Client: The target is a bacterial four-helix bundle protein: MGNFKDLRVWQDAMELVVDIYQICRTDAFARDYGLRDQLQRSAVSIPSNIAEGDERGTNKESIRFFNIAKGSVAETITQLLIAYRVGYLDEKELHQLEEKAEKIRASLKNLIKARKNTSYR

The starting binder is a nanobody: QVQLVESGGGMVQPGGSLRLSCAASGFTLINFASSWVRRAPGKGPEWVSTISAGDGYTSYADSVKGRFTISRDNAKNTLYLQMNSLKPEDTALYYCTALGLTWERGKIYVLDYWGQGTQVTVSS

Predicted starting complex, target first:
């Protein structure tokens, strides 16, 4: 199915995941396999659950997966903050990635609200 | 046919400048995090600079900050590295890399493209 790939929020989530994989290649990050793996998994879950929600046949199921994706955004932000606190990211890198993640979270909130408002008929 | 082709390397005296280019074909650079990575003689790969997917946020290794500038021309599908105030320790084989993702059968796979490299030699 190609329709979820046209969603701006899915495209934005994919861009965030690319950027997260890239920062995990830096010398500062590469040796912490535990945090790197956690961050990569939480980030990947964002576009994965957006895709799943868009493929569901009911608004109720779509909203459930969009909420899972939104939770994964919060987890990703938390792990980015941890990476900053332990010195793997500088302030500019953190701000850039956090801003992308917050945009995705806002888009998911609006999408969920829109789906609740149109769920009948 | 995915390809990254670097050019612009050469020999330069300390304090000189070079501009590296990396032409991409078979994919669109704006969708990838694009980087320069260098390998000095007898050493492993060292990350130099990255320009992020989409918005083009740039980042640099401490060793090159203030001297190197990464940029991307989306219309030409080309990545650049402007290198100023070059030092002997900048001598290396410079690789263009592009990191992206693809979605197949419900899984995300990493696309990791590398060029062949262009030699930069800084010596008096």

Where do they meet?

Consultant: Mainly along the target helix carrying Met14, Val18, Tyr21 and Gln22. The binder's CDR3 loop covers a largely hydrophobic patch, while CDR2 faces polar target residues around Asp19 and Lys100. Numbering is sequential, not by an antibody scheme. Every structure and effect on binding here is a computational prediction, not a measurement.

Client: Binder Ala53 touches target Glu15, and its backbone hydrogen-bonds to Asp19 and Lys100. Binder Asp55 bonds to Gln96 and Lys100 but sits near like-charged Asp19. Is alanine 53 to arginine, with aspartate 55 to glutamate, an improvement?

Consultant: No, a large predicted step backward, with no reliable bound structure. Arginine may crowd those backbone bonds, but this pair cannot separate the changes.

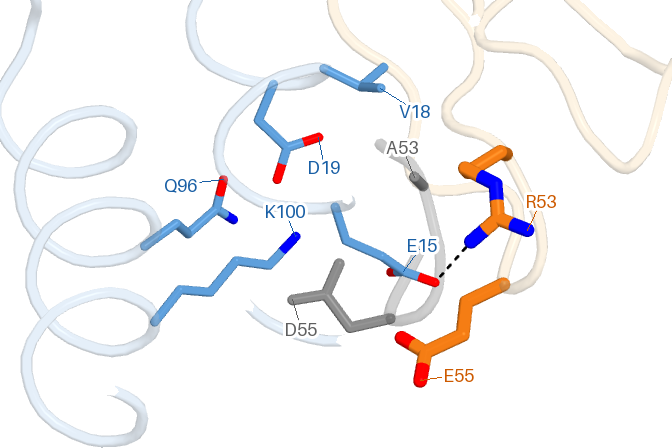
Alanine 53 to arginine and aspartate 55 to glutamate, old side chains gray and new orange, near target Glu15, Asp19 and Lys100 in blue. Here and below, any dashes link polar atoms that lie close in one sampled model; the text goes by what most predictions agree on, which may be fewer bonds.

Client: In CDR3, Leu99 rests against target Tyr21, Gln22 and Arg25. Does leucine 99 to tyrosine make the binder less effective?

Consultant: Yes, it is predicted to be less effective, and its placement becomes uncertain. The ring may fit poorly in leucine's space.

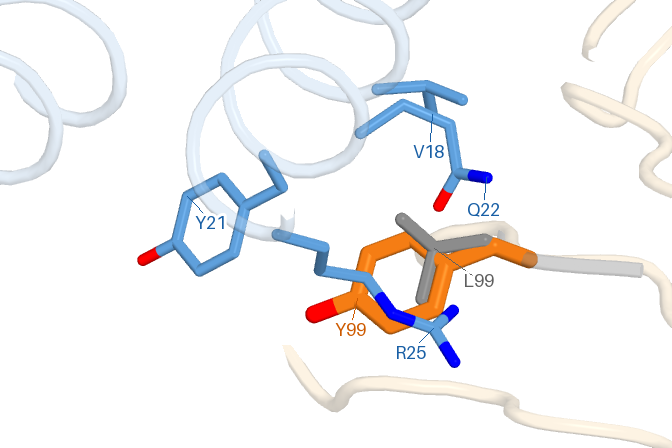
Leucine 99 to tyrosine, beside target Tyr21, Gln22 and Arg25.

Client: Neighbouring Gly100 only grazes target Val18. Does glycine 100 to tryptophan favour or disfavour binding?

Consultant: It strongly disfavours predicted binding, leaving no dependable arrangement. There may be little room here.

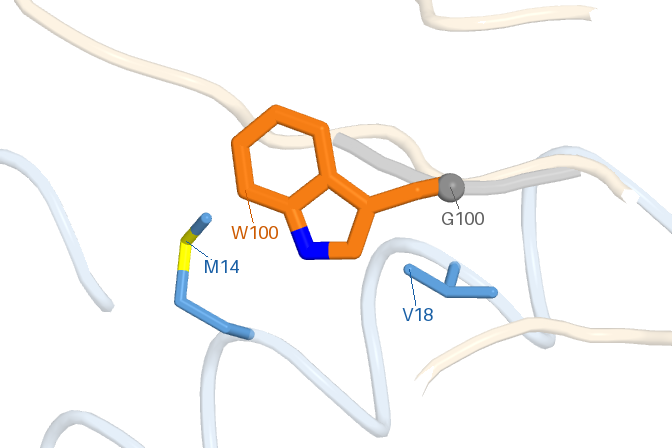
Glycine 100 to tryptophan, laid onto the earlier pose, with target Met14 and Val18.

Client: Is glycine 100 to arginine, at that same spot, worse than the current lead?

Consultant: Yes, it is modelled as worse, again without a settled position. The loop may need glycine's small size or backbone freedom.

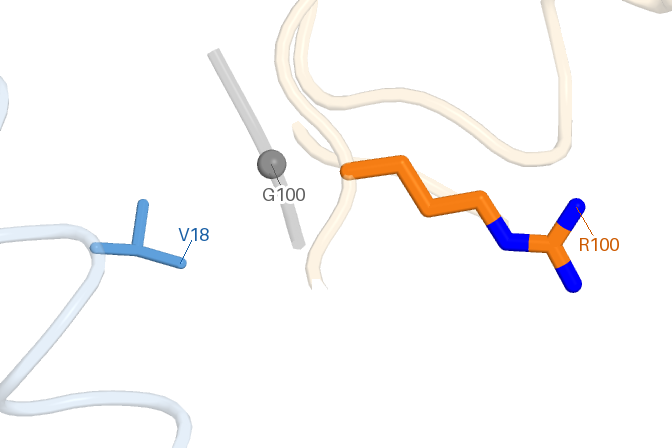
Glycine 100 to arginine, beside target Val18.

Client: Back at the leucine lying against target Tyr21, is leucine 99 to glutamine an improvement?

Consultant: No, a large computed setback. The contacts are uncertain, but a polar amide probably replaces hydrophobic packing poorly.

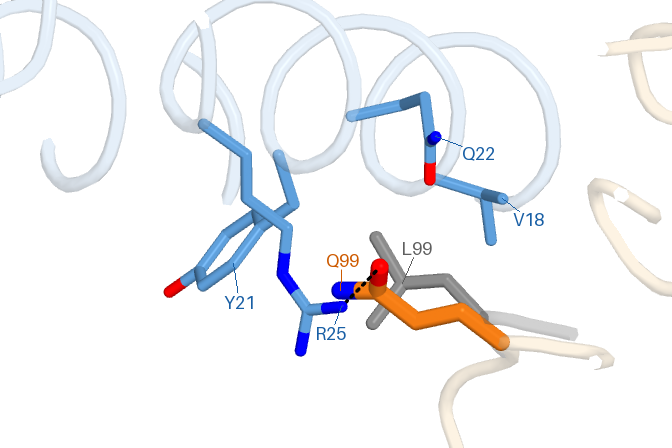
Leucine 99 to glutamine, with target Tyr21, Gln22 and Arg25.

Client: In CDR2, Gly54 brushes target Glu15. Does glycine 54 to glutamate weaken binding?

Consultant: Yes, greatly in the prediction, which finds no convincing complex. Repulsion from Glu15 or strain in the loop could explain it.

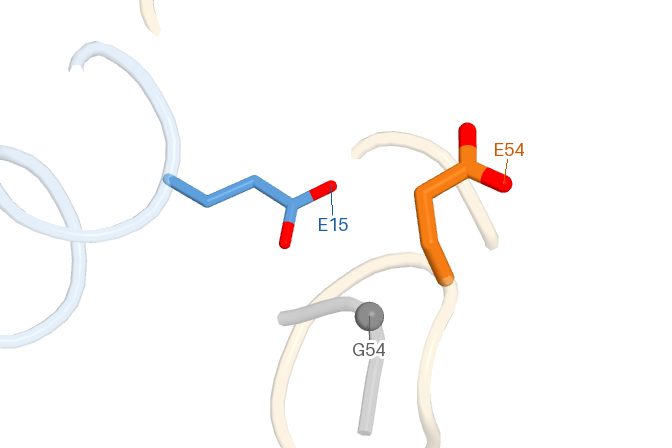
Glycine 54 to glutamate, beside target Glu15.

Client: Binder Leu99 also touches the target's positive Arg25. Comment on leucine 99 to glutamate.

Consultant: It heavily disfavours modelled binding, and no trustworthy placement emerges. With tyrosine and glutamine also losing, the position seems to need leucine's shape and nonpolar surface.

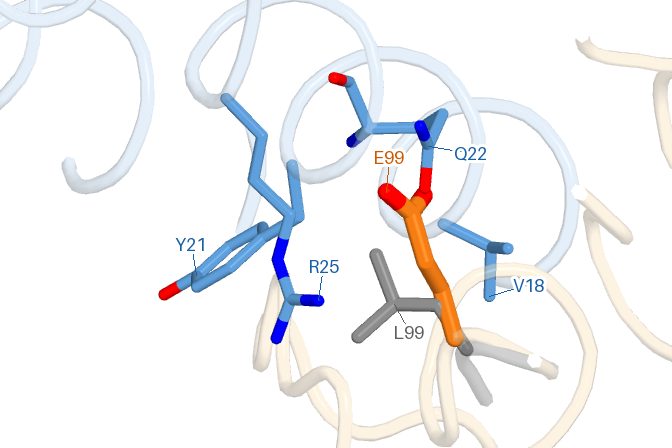
Leucine 99 to glutamate, laid onto the earlier pose, with target Tyr21 and Arg25.

Client: Binder Ser52 lightly contacts target Asp19 and Lys100, and binder Asp112 forms a salt bridge with Arg25. Is serine 52 to tyrosine, plus aspartate 112 to tryptophan, worse?

Consultant: Yes, far worse by prediction, with no clear docking. Added bulk, the loss of the charge pair, or both could be responsible.

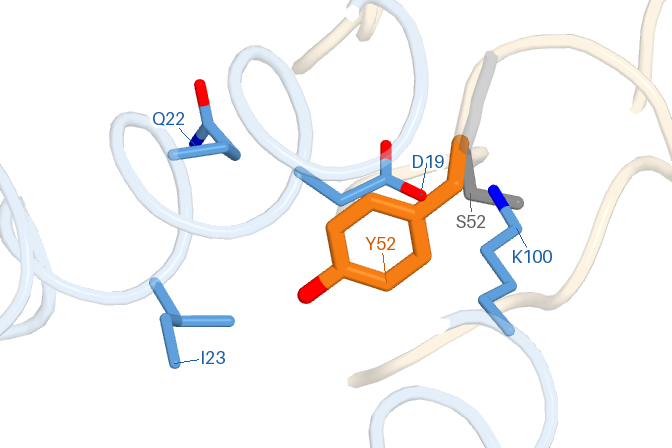
Serine 52 to tyrosine, laid onto the earlier pose, with target Asp19, Gln22 and Lys100.

Client: Tyr57 in CDR2 lies against target Lys92 and Gln96 and hydrogen-bonds to the Lys92 backbone. Is tyrosine 57 to phenylalanine an improvement?

Consultant: Yes, a predicted improvement, and it becomes the current lead. The ring keeps both neighbours and adds target Glu93, suggesting that packing matters more than the hydroxyl's bond.

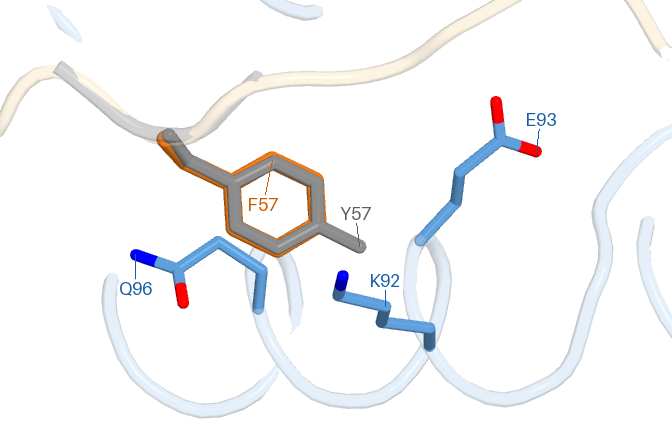
Tyrosine 57 to phenylalanine, with target Lys92, Glu93 and Gln96.

Client: Trp103 in CDR3 nestles among target Phe4, Lys5, Trp10, Ser48 and Ala51. Does tryptophan 103 to leucine, while reverting phenylalanine 57 to tyrosine, make the binder less effective?

Consultant: Yes, it is expected to be far less effective, and cannot be placed reliably. The reversion undoes a gain, and leucine probably cannot cover tryptophan's broad patch, though its share is not isolated.

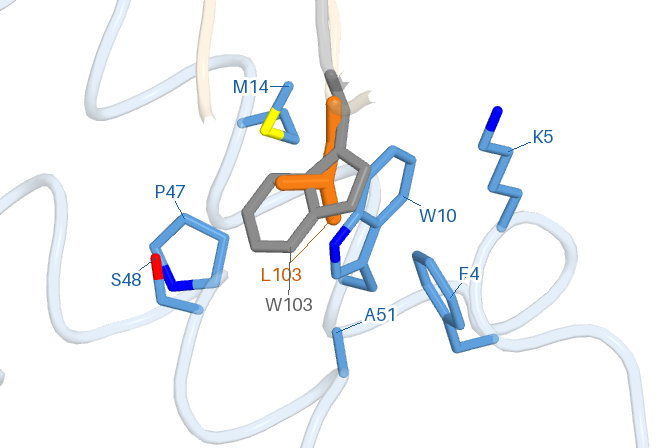
Tryptophan 103 to leucine, with target Phe4, Trp10 and Ser48.

Client: Binder Ser59 just reaches target Glu93, and binder Ile108 touches Met14 and Val44. Does serine 59 to tyrosine, with isoleucine 108 to valine, favour or disfavour binding?

Consultant: The pair strongly disfavours computed binding. Tyr59 meets Glu93 and hydrogen-bonds to Gln96, while binder Trp47 and Phe57 reach target Thr26 and Lys100, respectively. Val108 loses Met14, which may matter, but the contacts do not readily explain the drop.

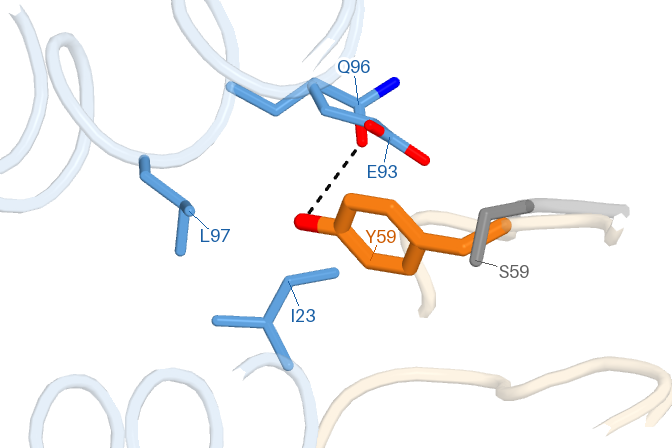
Serine 59 to tyrosine, with target Glu93 and Gln96.

Client: Binder Ser52 still scarcely meets target Asp19 and Lys100. Is serine 52 to glycine worse than the current lead?

Consultant: No, it is predicted to be better and is kept alongside Phe57. Gly52 only skims Asp19, but binder Ala53 gains target Val18, the Thr58 backbone bonds to target Gln96, and Ser59 bonds to target Glu93. Binder Trp103 loses Lys5. Removing the side chain may let CDR2 settle closer.

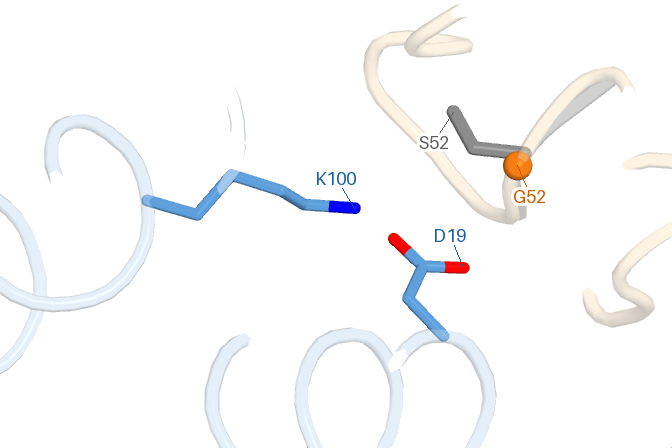
Serine 52 to glycine, with target Asp19 and Lys100.

Client: Binder Ala53 now touches target Glu15 and Val18 and keeps its backbone bonds. Is alanine 53 to arginine alone an improvement?

Consultant: No, a large step backward in the prediction, with no credible bound position. This supports the idea that the spot needs a small residue.

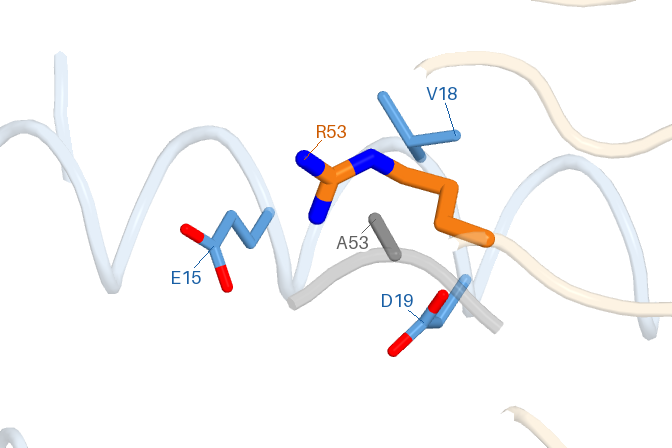
Alanine 53 to arginine, with target Glu15, Val18 and Asp19.

Client: Leu101 in CDR3 sits on target Val17, Val18 and Tyr21. Does leucine 101 to phenylalanine weaken binding?

Consultant: Yes, modelled binding is much weaker and the arrangement uncertain. The surface is hydrophobic, but a rigid ring is probably too bulky.

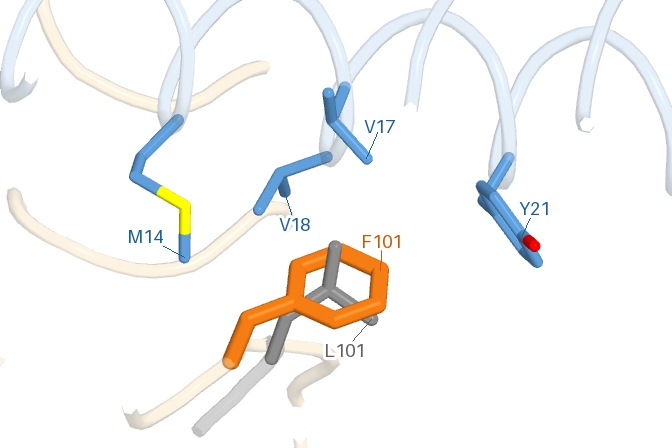
Leucine 101 to phenylalanine, with target Val17, Val18 and Tyr21.

Client: In the current lead, Gly100 has no consistent target contact. Comment on glycine 100 to tryptophan in this setting.

Consultant: It again strongly disfavours predicted binding. Trp100 reaches target Val18, but binder Ala53, Leu99 and Trp103 lose Val18, Tyr21 and Met14, respectively, and binder Glu46 approaches like-charged target Asp27. The ring seems to push its neighbours out of place.

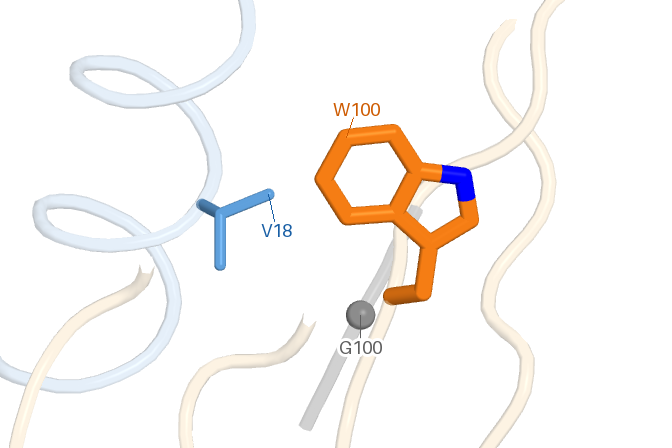
Glycine 100 to tryptophan, beside target Val18.

Client: Binder Asp55 now only grazes target Glu15 and Lys103, while Leu101 covers target Val17, Val18 and Tyr21. Is the mutant combining aspartate 55 to glutamate and leucine 101 to valine worse?

Consultant: No, it is computed to be far better and becomes the current lead. Glu55 makes a backbone hydrogen bond with target Lys100, Val101 keeps only Val18, and binder Ser35 loses its bond to Gln22. Valine may ease crowding, or glutamate may suit the nearby lysine, but neither change can be credited alone.

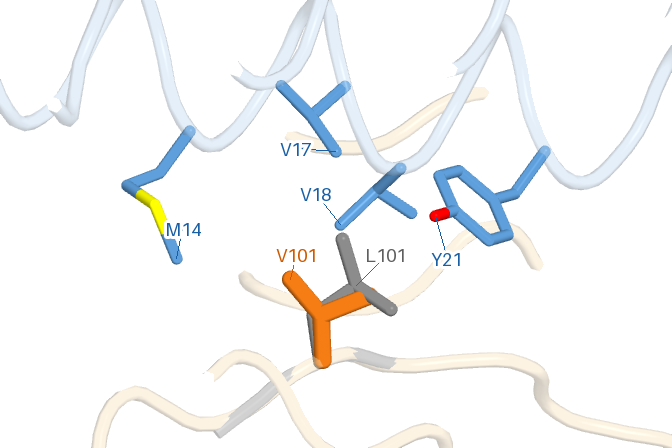
Leucine 101 to valine, with target Val17, Val18 and Tyr21.

Client: Binder Phe57 now lies among target Asp19, Ile23, Glu93, Gln96 and Leu97. Is phenylalanine 57 to histidine an improvement?

Consultant: No, a large predicted setback. His57 keeps only Gln96. Binder Ser59 loses Glu93 and Trp103 loses Pro47, though Ser35 regains its bond. Since tyrosine also trails phenylalanine, a nonpolar ring seems preferred.

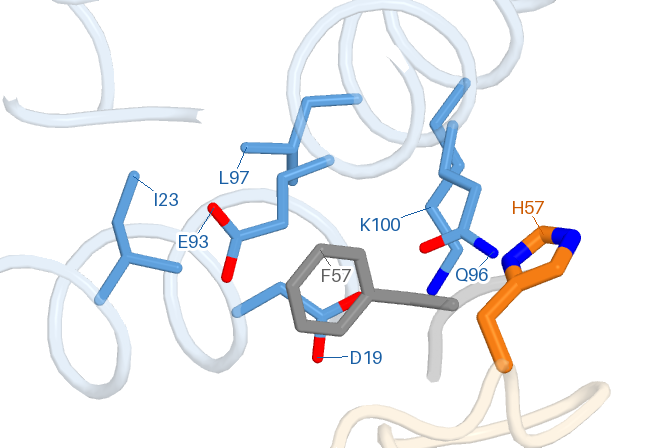
Phenylalanine 57 to histidine, with target Ile23, Gln96 and Leu97.

Client: Which design is best overall?

Consultant: The one carrying serine 52 to glycine, aspartate 55 to glutamate, tyrosine 57 to phenylalanine and leucine 101 to valine. It is predicted to bind far better than the start, with a confidently modelled interface.

Its sequence is: QVQLVESGGGMVQPGGSLRLSCAASGFTLINFASSWVRRAPGKGPEWVSTIGAGEGFTSYADSVKGRFTISRDNAKNTLYLQMNSLKPEDTALYYCTALGVTWERGKIYVLDYWGQGTQVTVSS

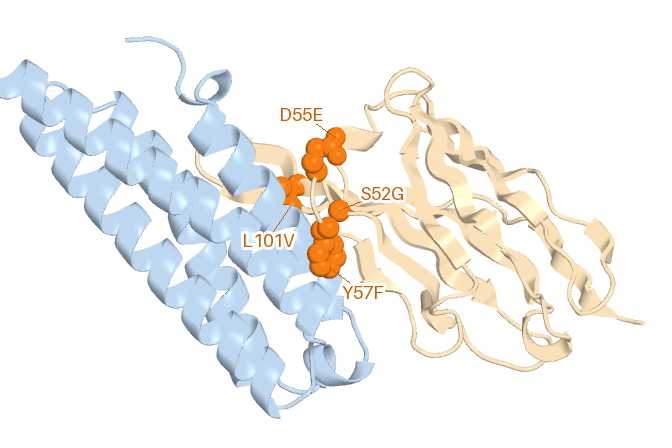
The whole final complex, target pale blue and binder pale orange, with side chains that differ from the start as orange spheres.

Client: What does this target want from a binder?

Consultant: In CDR3, the predictions favour closely fitted hydrophobic side chains: Leu99 against target Tyr21, a compact aliphatic residue at 101 on Val18, and broad Trp103 over Phe4, Trp10 and Met14. Binder Ile108 and Val110 extend that packing to target Val44 and Tyr21.

In CDR2, they favour small residues at 52 to 54, backbone hydrogen bonds to target Asp19, Gln96 and Lys100, and a nonpolar ring at 57 against target Ile23 and Leu97. Salt bridges join binder Asp112 to target Arg25 and binder Lys65 to target Asp90, though neither is tested alone.

The predictions argue against bulk at binder positions 53, 100 and 101, an acid at 54, and polar replacements at 57 or 99. Here, added contacts appear to matter less than letting both loops sit snugly on the helices.